An aspartate sits in a short loop between helices of an ImmA/IrrE family metallo-endopeptidase from Propionibacterium, a negative charge beside a largely hydrophobic surface. That site is the target for a nanobody whose three binding loops, CDR1 to CDR3, change round by round. Structures and binding effects here are all computational predictions, with no experimental measurements.

Target: MHLDDERWAVELAVLPGAQAGRVDWARHAVVVDRRLSQVQRRCTVAHELVHVERGPVPDDPWLRTREERAVEAEAARRLIELDALADALAWSDRPAEVAEELWVDVQLLGARVAGLSEGERAWLAERLGEE

Starting nanobody: QVQLVEYGGGSVQAGGYLRLSCVASGSISDILSIGWYRQAPGKERELVASITLGGKTEYADSVKGRFTISRDNAKNTVYLQMNSLKPEDTAVYYCAARLLSDFGYKYWGQGTQVTVSS

A model of the two together, with the target as the first chain:
Amino acid sequence: MHLDDERWAVELAVLPGAQAGRVDWARHAVVVDRRLSQVQRRCTVAHELVHVERGPVPDDPWLRTREERAVEAEAARRLIELDALADALAWSDRPAEVAEELWVDVQLLGARVAGLSEGERAWLAERLGEE
Amino acid sequence: QVQLVEYGGGSVQAGGYLRLSCVASGSISDILSIGWYRQAPGKERELVASITLGGKTEYADSVKGRFTISRDNAKNTVYLQMNSLKPEDTAVYYCAARLLSDFGYKYWGQGTQVTVSS
Repeated sequence: MHLDDERWAVELAVLPGAQAGRVDWARHAVVVDRRLSQVQRRCTVAHELVHVERGPVPDDPWLRTREERAVEAEAARRLIELDALADALAWSDRPAEVAEELWVDVQLLGARVAGLSEGERAWLAERLGEE
Repeated sequence: QVQLVEYGGGSVQAGGYLRLSCVASGSISDILSIGWYRQAPGKERELVASITLGGKTEYADSVKGRFTISRDNAKNTVYLQMNSLKPEDTAVYYCAARLLSDFGYKYWGQGTQVTVSS
């Protein structure tokens, strides 16, 4: 994941509750909870960078929830290529093992799988089947 | 939705054999793996054998060399060939599938009783 020359920084802090990350628009900073593992940090940074690209989330709770799902799905697509997912699934069907192989947390893996199109699912099934 | 139905359970004497079948129906194109689990009275359910869509198999140490898992994609059926059965193999055997669309969950059949008498 790349922060380009648009003057955004990644900062570590203790965030309230179970919050893993947030965007500080005034400071041009992505703030990530310092207590996260390296893998969790990687996934959180990817998620927050998608927020940076898409702009501030809506105030409406329903629209906010929908936007968060869209952001997570996009971050998952960026971190997990379809070919890499196929290779990992050929090796293991256990979520934790697949996530470890792909260097993502289980939540982001779940988002990647949930976001597969019908065509991508068919491609995976064909790729993973024996000849 | 995936439905799983187990066949082939029954009673056999020690040293005998049985073949279990797990027939899958419904959204079968979404199945990543099918496995056999067993649960004896008073014990936790344990993995016996599994087979992935790509053909990778896994076996519990207690059944290696005696049990073989295989599949017939044309019939959407996974088999468990159980040879050299022991009284310790007595349990309810369950088929379970792991789906791509619901990766963290297993979908279970109703189970079939296997009884091995000495």

Numbering is sequential along each chain, without an antibody scheme. Substitutions are always in the nanobody, and the residues they contact are the target's. Each round is compared with the best design so far.

## Round 1: Loop edges

Would the nanobody bind better or worse after S29→D/D30→N/K56→R? S29 and D30 graze the target's A125 and R121, while K56 hydrogen-bonds to the backbone of W91.

Prediction: Worse, apparently. The model cannot place the variant reliably, so nothing shows which substitution is responsible. The starting design stays.

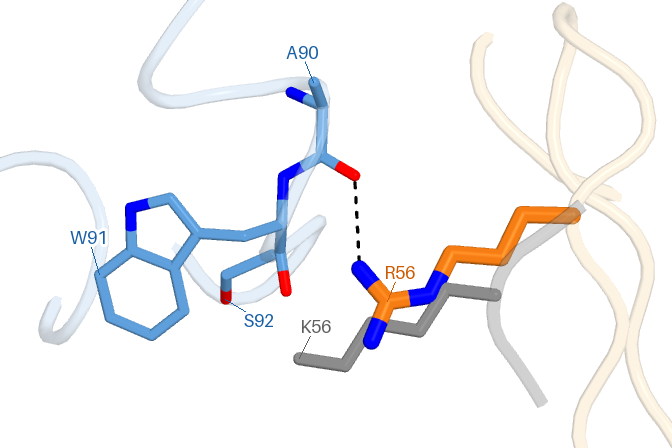
K56→R near the target's A90, W91 and S92, with the old side chain gray, the new one orange and target residues blue. In every panel, a dashed line is a polar contact in that particular model; the description keeps to bonds found in a majority of the models.

## Round 2: CDR2 and a ring

How does binding shift, if at all, with T52→S/L53→R/E58→D/F103→M? T52 rests on the target's loop aspartate, D93, L53 meets L128, and E58 forms a salt bridge with R94. F103 nestles among L89, D93, R94, P95, V98 and L109.

Prediction: It shifts downward, with no dependable structure. Flexible methionine may fill that pocket less well than a flat ring, though it is only one suspect.

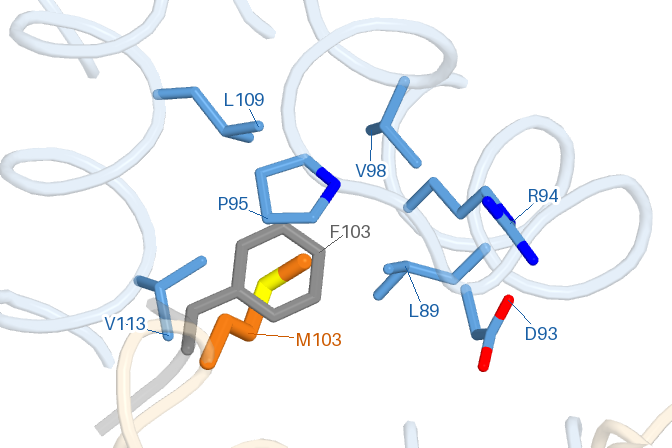
F103→M among the target's L89, P95, V98 and L109.

## Round 3: Across the loops

Any binding benefit from L32→V/S33→K/L53→S/G104→A? L32 touches the target's L89, S33 hydrogen-bonds to D93, L53 leans on L128, and G104 brushes P95.

Prediction: None. It's a liability, and the placement is uncertain. Shrinking the leucines probably costs hydrophobic contact, and lysine may be too long for serine's spot despite complementing D93's charge.

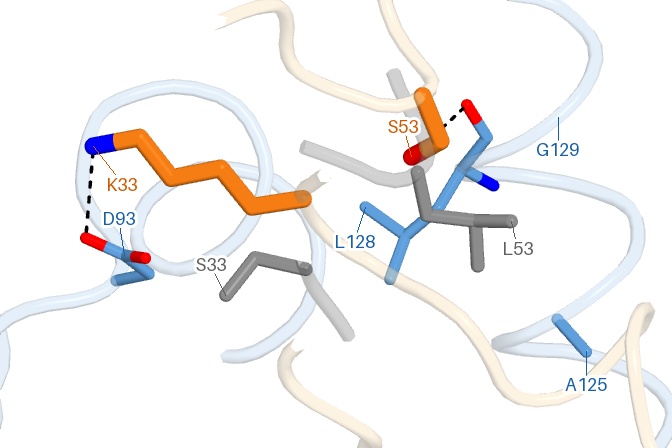
L53→S and S33→K with the target's D93, A125 and L128.

## Round 4: Size and polarity

Is S29→K/S33→T/G54→M/F103→Q going to bind worse? S29 and G54 skim the target's A125 and L128, S33 bonds to D93, and F103 fills its pocket.

Prediction: Yes, worse, without a trustworthy arrangement. Polar glutamine seems a poor match for a pocket lined mostly with hydrocarbon.

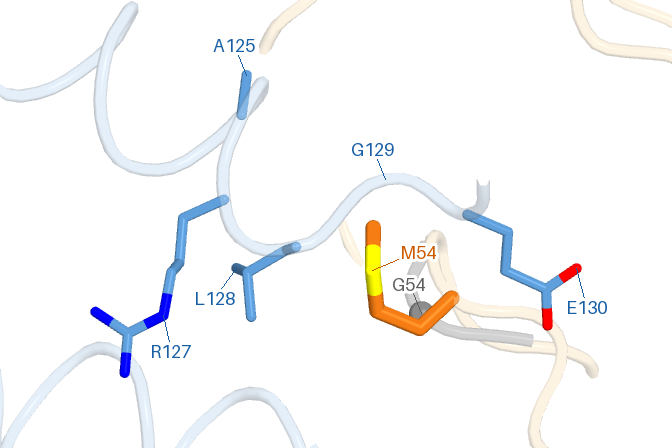
G54→M, overlaid on the earlier pose, near the target's A125, L128 and G129.

## Round 5: CDR1 and CDR3

Is D30→S/L32→R/S101→T/F103→M tolerated without loss of affinity? D30 and S101 lightly touch the target's R121, L32 sits against L89, and F103 lies between L89 and P95.

Prediction: No, affinity is lost, and the complex is poorly defined. A charge beside L89 or the missing ring could each explain it.

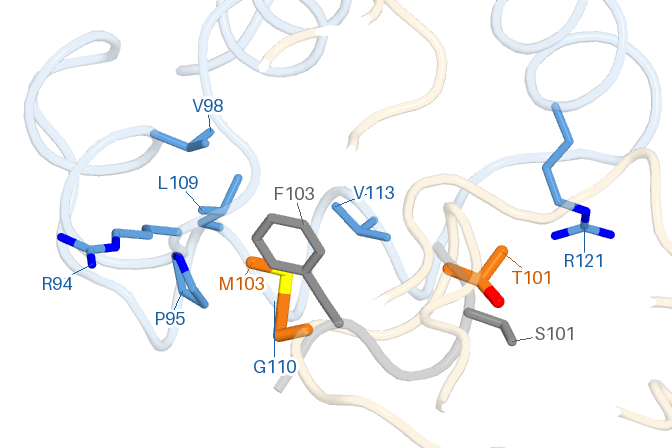
F103→M and S101→T with the target's P95, L109, V113 and R121.

## Round 6: Around the target's loop

Would binding be better or worse after S29→D/G54→A/E58→D/R98→Q? S29 and G54 only graze the target's A125 and L128. E58 pairs with R94, and R98 holds D93 through a salt bridge and a backbone hydrogen bond.

Prediction: Better. All four substitutions carry forward. Q98 keeps the backbone bond without the salt bridge, D58 still pairs with R94, and A54 now rests on A90. D29 has no lasting contact. F103 gains the target's V113 and L53 gains G129, while K56 loses its bond to W91. Snugger packing may outweigh the lost polar contacts, but no single substitution can take the credit.

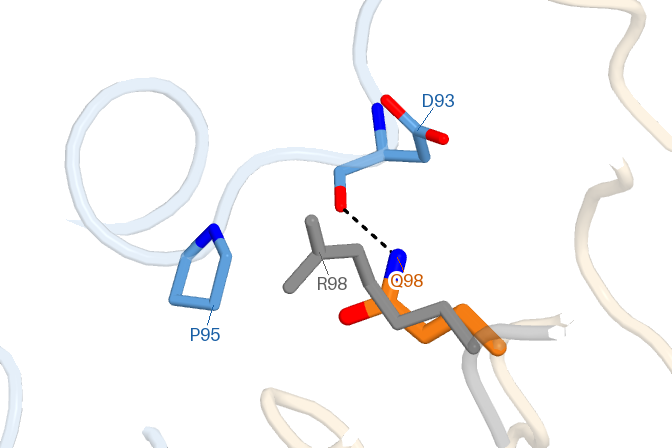
R98→Q beside the target's D93 and P95.

## Round 7: Hydrophobic positions

How does binding shift with L53→D/L100→M/F103→I/G104→N? L53 lies along the target's A125, L128 and G129, and L100 meets L124. F103's pocket now includes V113, and G104 skims P95.

Prediction: It shifts sharply downward, leaving no credible pose. Three hydrophobic contacts change together, and aspartate is probably costly to bury against L128.

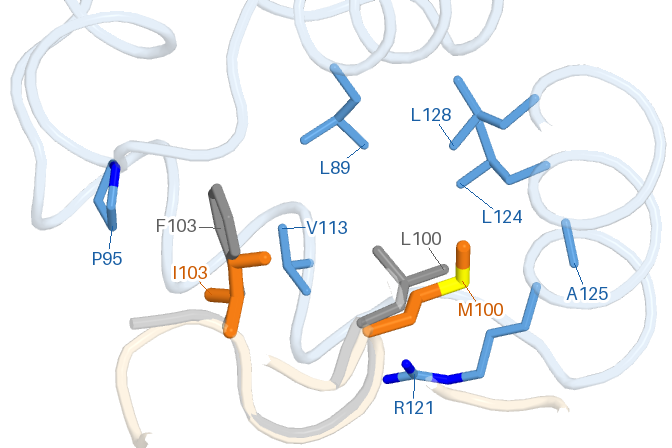
F103→I and L100→M, overlaid on the earlier pose, with the target's L89, P95, V113 and L124.

## Round 8: Bulk near the loop

Any benefit from L32→M/S33→Y/K56→I? L32 and S33 both contact the target's D93, the serine through a hydrogen bond, and K56 lies against W91.

Prediction: None. It's a major liability, and the model finds no settled fit. Tyrosine keeps a hydroxyl but carries it much farther out, and probably crowds D93.

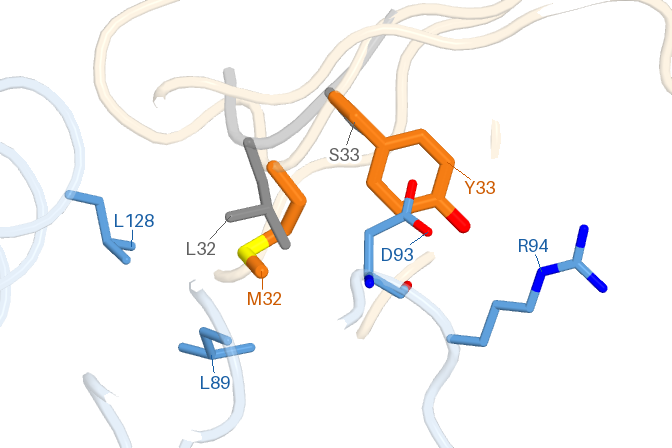
L32→M and S33→Y, overlaid on the earlier pose, near the target's L89 and D93.

## Round 9: Position 53

Is L53→R alone going to bind worse? The leucine covers the target's A125, L128 and G129.

Prediction: Yes, worse, with the pose in doubt. Here the cause is isolated: with these neighbors, arginine apparently cannot replace leucine's compact packing on the helix.

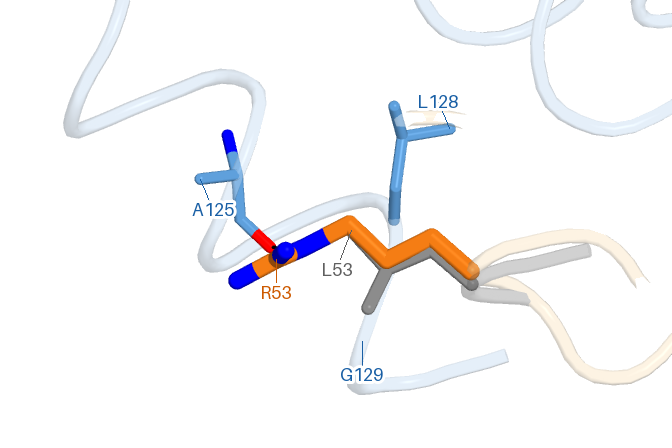
L53→R beside the target's A125, L128 and G129.

## Round 10: Related side chains

Is S33→T/L53→V/L100→F/F103→M tolerated? S33 bonds to the target's D93, L53 and L100 meet L128 and L124, and F103 occupies its pocket.

Prediction: No, much affinity is lost, and no convincing complex emerges. Each substitution keeps its broad chemical class, which suggests that shape matters too.

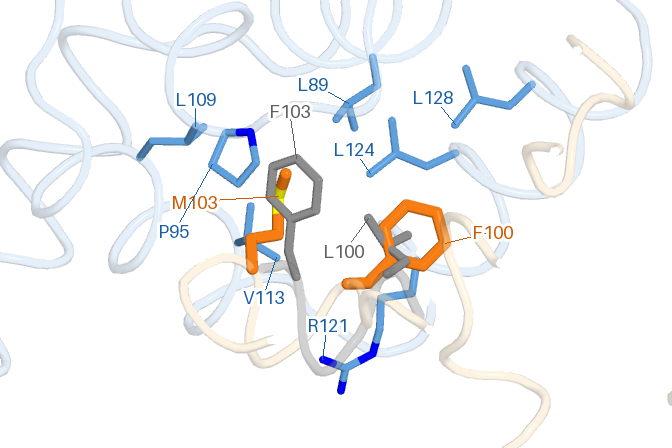
F103→M and L100→F with the target's L89, P95, V113 and L124.

## Round 11: Charges and the pocket

Better or worse after D29→S/D58→E/F103→M/K106→A? D29 and K106 have no consistent partner, D58 pairs with the target's R94, and F103 spans L89 to V113.

Prediction: Far worse, apparently, with an unreliable pose. Positions 29 and 58 merely revert to their starting residues, so suspicion falls on losing the ring, without proof.

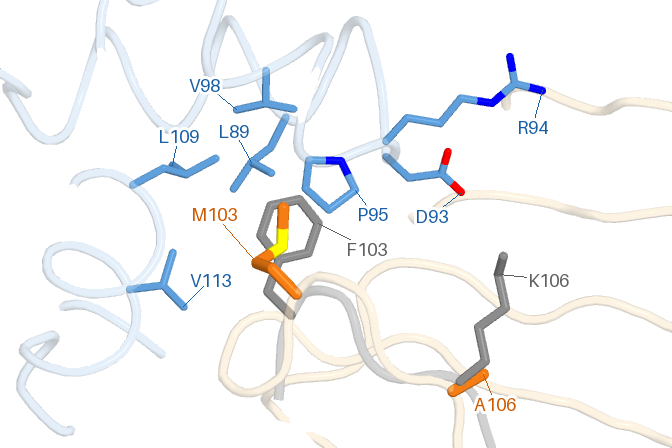
F103→M and K106→A, with the target's L89, P95, L109 and V113.

## Round 12: Within CDR2

How does binding shift with T52→I/L53→R/K56→R? T52 touches the target's D93, L53 covers A125 through G129, and K56 rests on W91.

Prediction: It shifts upward, and all three are kept. I52 reaches A90 and W91 as well as D93. R53 lies along A125 and L128 and hydrogen-bonds to A125's backbone, while R56 bonds to W91's backbone. Q98 adds a bond to D93.

L53→R hurt on its own, so its neighbors matter. They may seat CDR2 so that arginine's hydrocarbon stem can pack while its tip finds a partner.

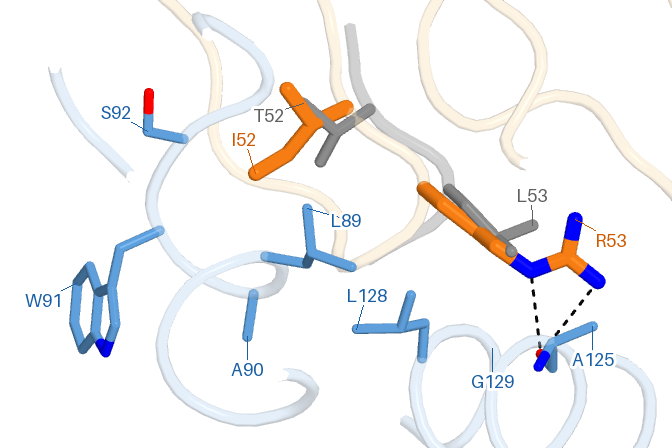
L53→R and T52→I with the target's A90, W91, A125 and L128.

## Round 13: Glycines in and out

Any benefit from I52→S/G55→R/G104→Q/K106→G? I52 contacts the target's A90, W91 and D93, and G104 brushes P95. G55 and K106 have no regular partner.

Prediction: Yes, a benefit, and the set carries forward. The nanobody shifts position. R55 hydrogen-bonds to the backbone of G129 and forms a salt bridge with E131. D29 settles against A122 and A125, and D30 pairs with R121.

S52 only grazes D93, Q104 and G106 make no lasting contact, and the newly gained bonds from R53 and Q98 disappear. A broader hold on the helix spanning R121 to G129 plausibly compensates.

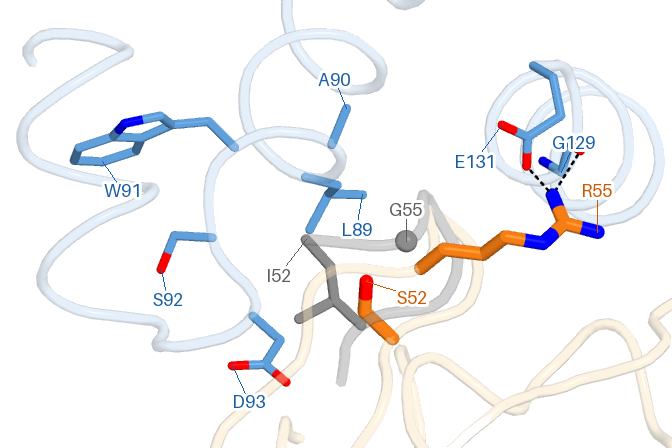
I52→S and G55→R with the target's W91, D93, G129 and E131.

## Round 14: Position 30

Is D30→N going to bind worse? The aspartate forms a salt bridge with the target's R121.

Prediction: No, better, so N30 stays. It rests against R121 without the charge pairing, while L100 leaves L89 and gains R121 and L124. Neutralizing the side chain may free R121 to pack with L100. The gain belongs to this substitution, although it was part of round 1's losing set.

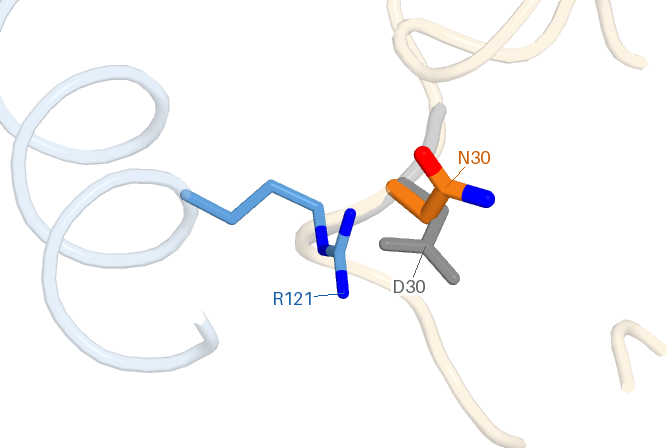
D30→N beside the target's R121.

## Round 15: CDR2 and CDR3

Is A54→L/R56→Y/L100→S/F103→I tolerated? A54 touches the target's A90, and R56 bonds to W91's backbone. L100 sits among L116, R121 and L124, and F103 among L89, P95, L109 and V113.

Prediction: No, affinity drops steeply, and the placement is unclear. Shrinking both CDR3 side chains probably leaves hydrophobic surface uncovered.

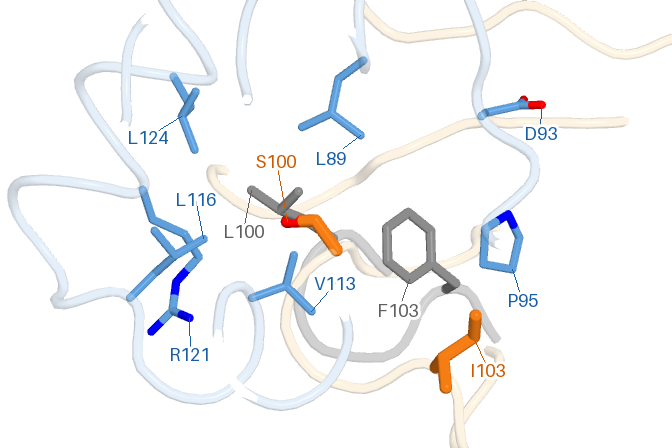
F103→I and L100→S, overlaid on the earlier pose, with the target's L89, V113, L116 and L124.

## Round 16: Moving side-chain bulk

Better or worse after S33→K/R53→G/S101→R/F103→G? S33 bonds to the target's D93, R53 lies on A125 and L128, S101 skims V113 and A114, and F103 fills the pocket.

Prediction: Much worse, apparently, with no believable structure. The glycines remove two packing side chains, and added charges elsewhere seem unable to compensate.

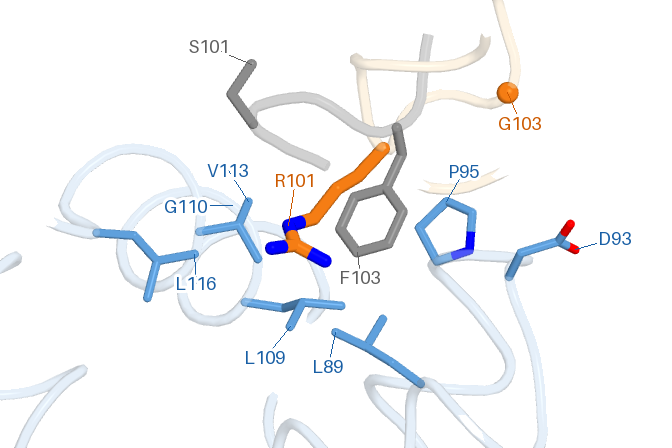
S101→R and F103→G, overlaid on the earlier pose, with the target's L89, P95, L109 and V113.

## Round 17: Trimming CDR1

How does binding shift with N30→T/L32→V/S33→A/D102→K? N30 meets the target's R121, L32 touches L89 and D93, S33 bonds to D93, and D102 brushes V113.

Prediction: It shifts far downward, and the pose is unresolved. Alanine lacks the hydroxyl that bonds to D93, and valine may fall short of L89.

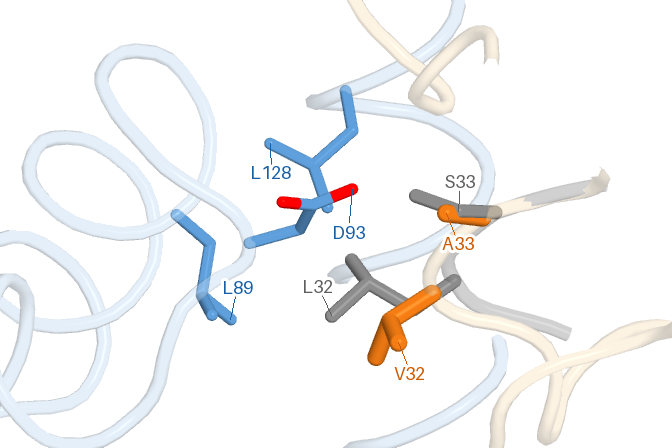
L32→V and S33→A, overlaid on the earlier pose, near the target's L89 and D93.

## Round 18: Backbone partners

Any benefit from R55→G/Q98→M/Q104→E? R55 and Q98 hydrogen-bond to the target's backbone at G129 and D93, while Q104 has no stable contact.

Prediction: None. It's a serious liability, with no secure placement. Neither glycine nor methionine offers a side-chain donor, so losing those bonds is a likely cause.

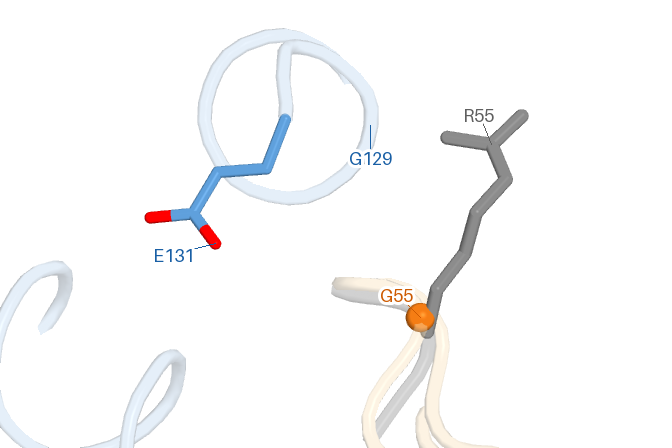
R55→G near the target's G129 and E131.

## What this target wants

The best design overall comes from round 14. It is predicted to bind far better than the start, with a confidently modelled interface.

Final nanobody: QVQLVEYGGGSVQAGGYLRLSCVASGSIDNILSIGWYRQAPGKERELVASISRARRTDYADSVKGRFTISRDNAKNTVYLQMNSLKPEDTAVYYCAAQLLSDFQYGYWGQGTQVTVSS

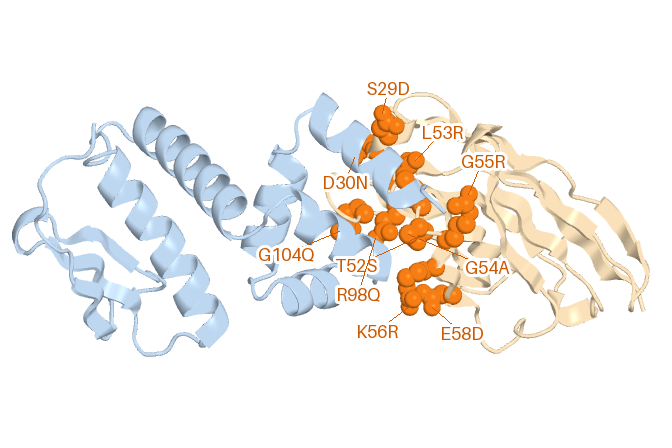
The whole final complex, with the target pale blue, the nanobody pale orange and side chains that differ from the start as orange spheres.

The predictions favor hydrophobic anchors in CDR3: F103 among the target's L89, P95, L109 and V113, and L100 against L116, R121 and L124. In CDR1 they favor L32 on the target's L89 and a small hydroxyl, S33, bonding to D93. Every variant replacing any of these fares worse, though none was changed alone.

Around them, the favored design bonds to the target's backbone, with R55 reaching G129, R56 reaching W91 and Q98 reaching D93. Small A54 fits against the target's A90, and D58 pairs with R94 despite lying near D93's like charge. Position 53 needs a side chain that can pack on A125 and L128, with arginine succeeding only alongside other CDR2 substitutions.

The predictions argue against shrinking the anchors, crowding position 33 or removing the backbone-bonding side chains. They also caution against assuming every salt bridge helps: beside the target's R121, neutral N30 is favored over aspartate.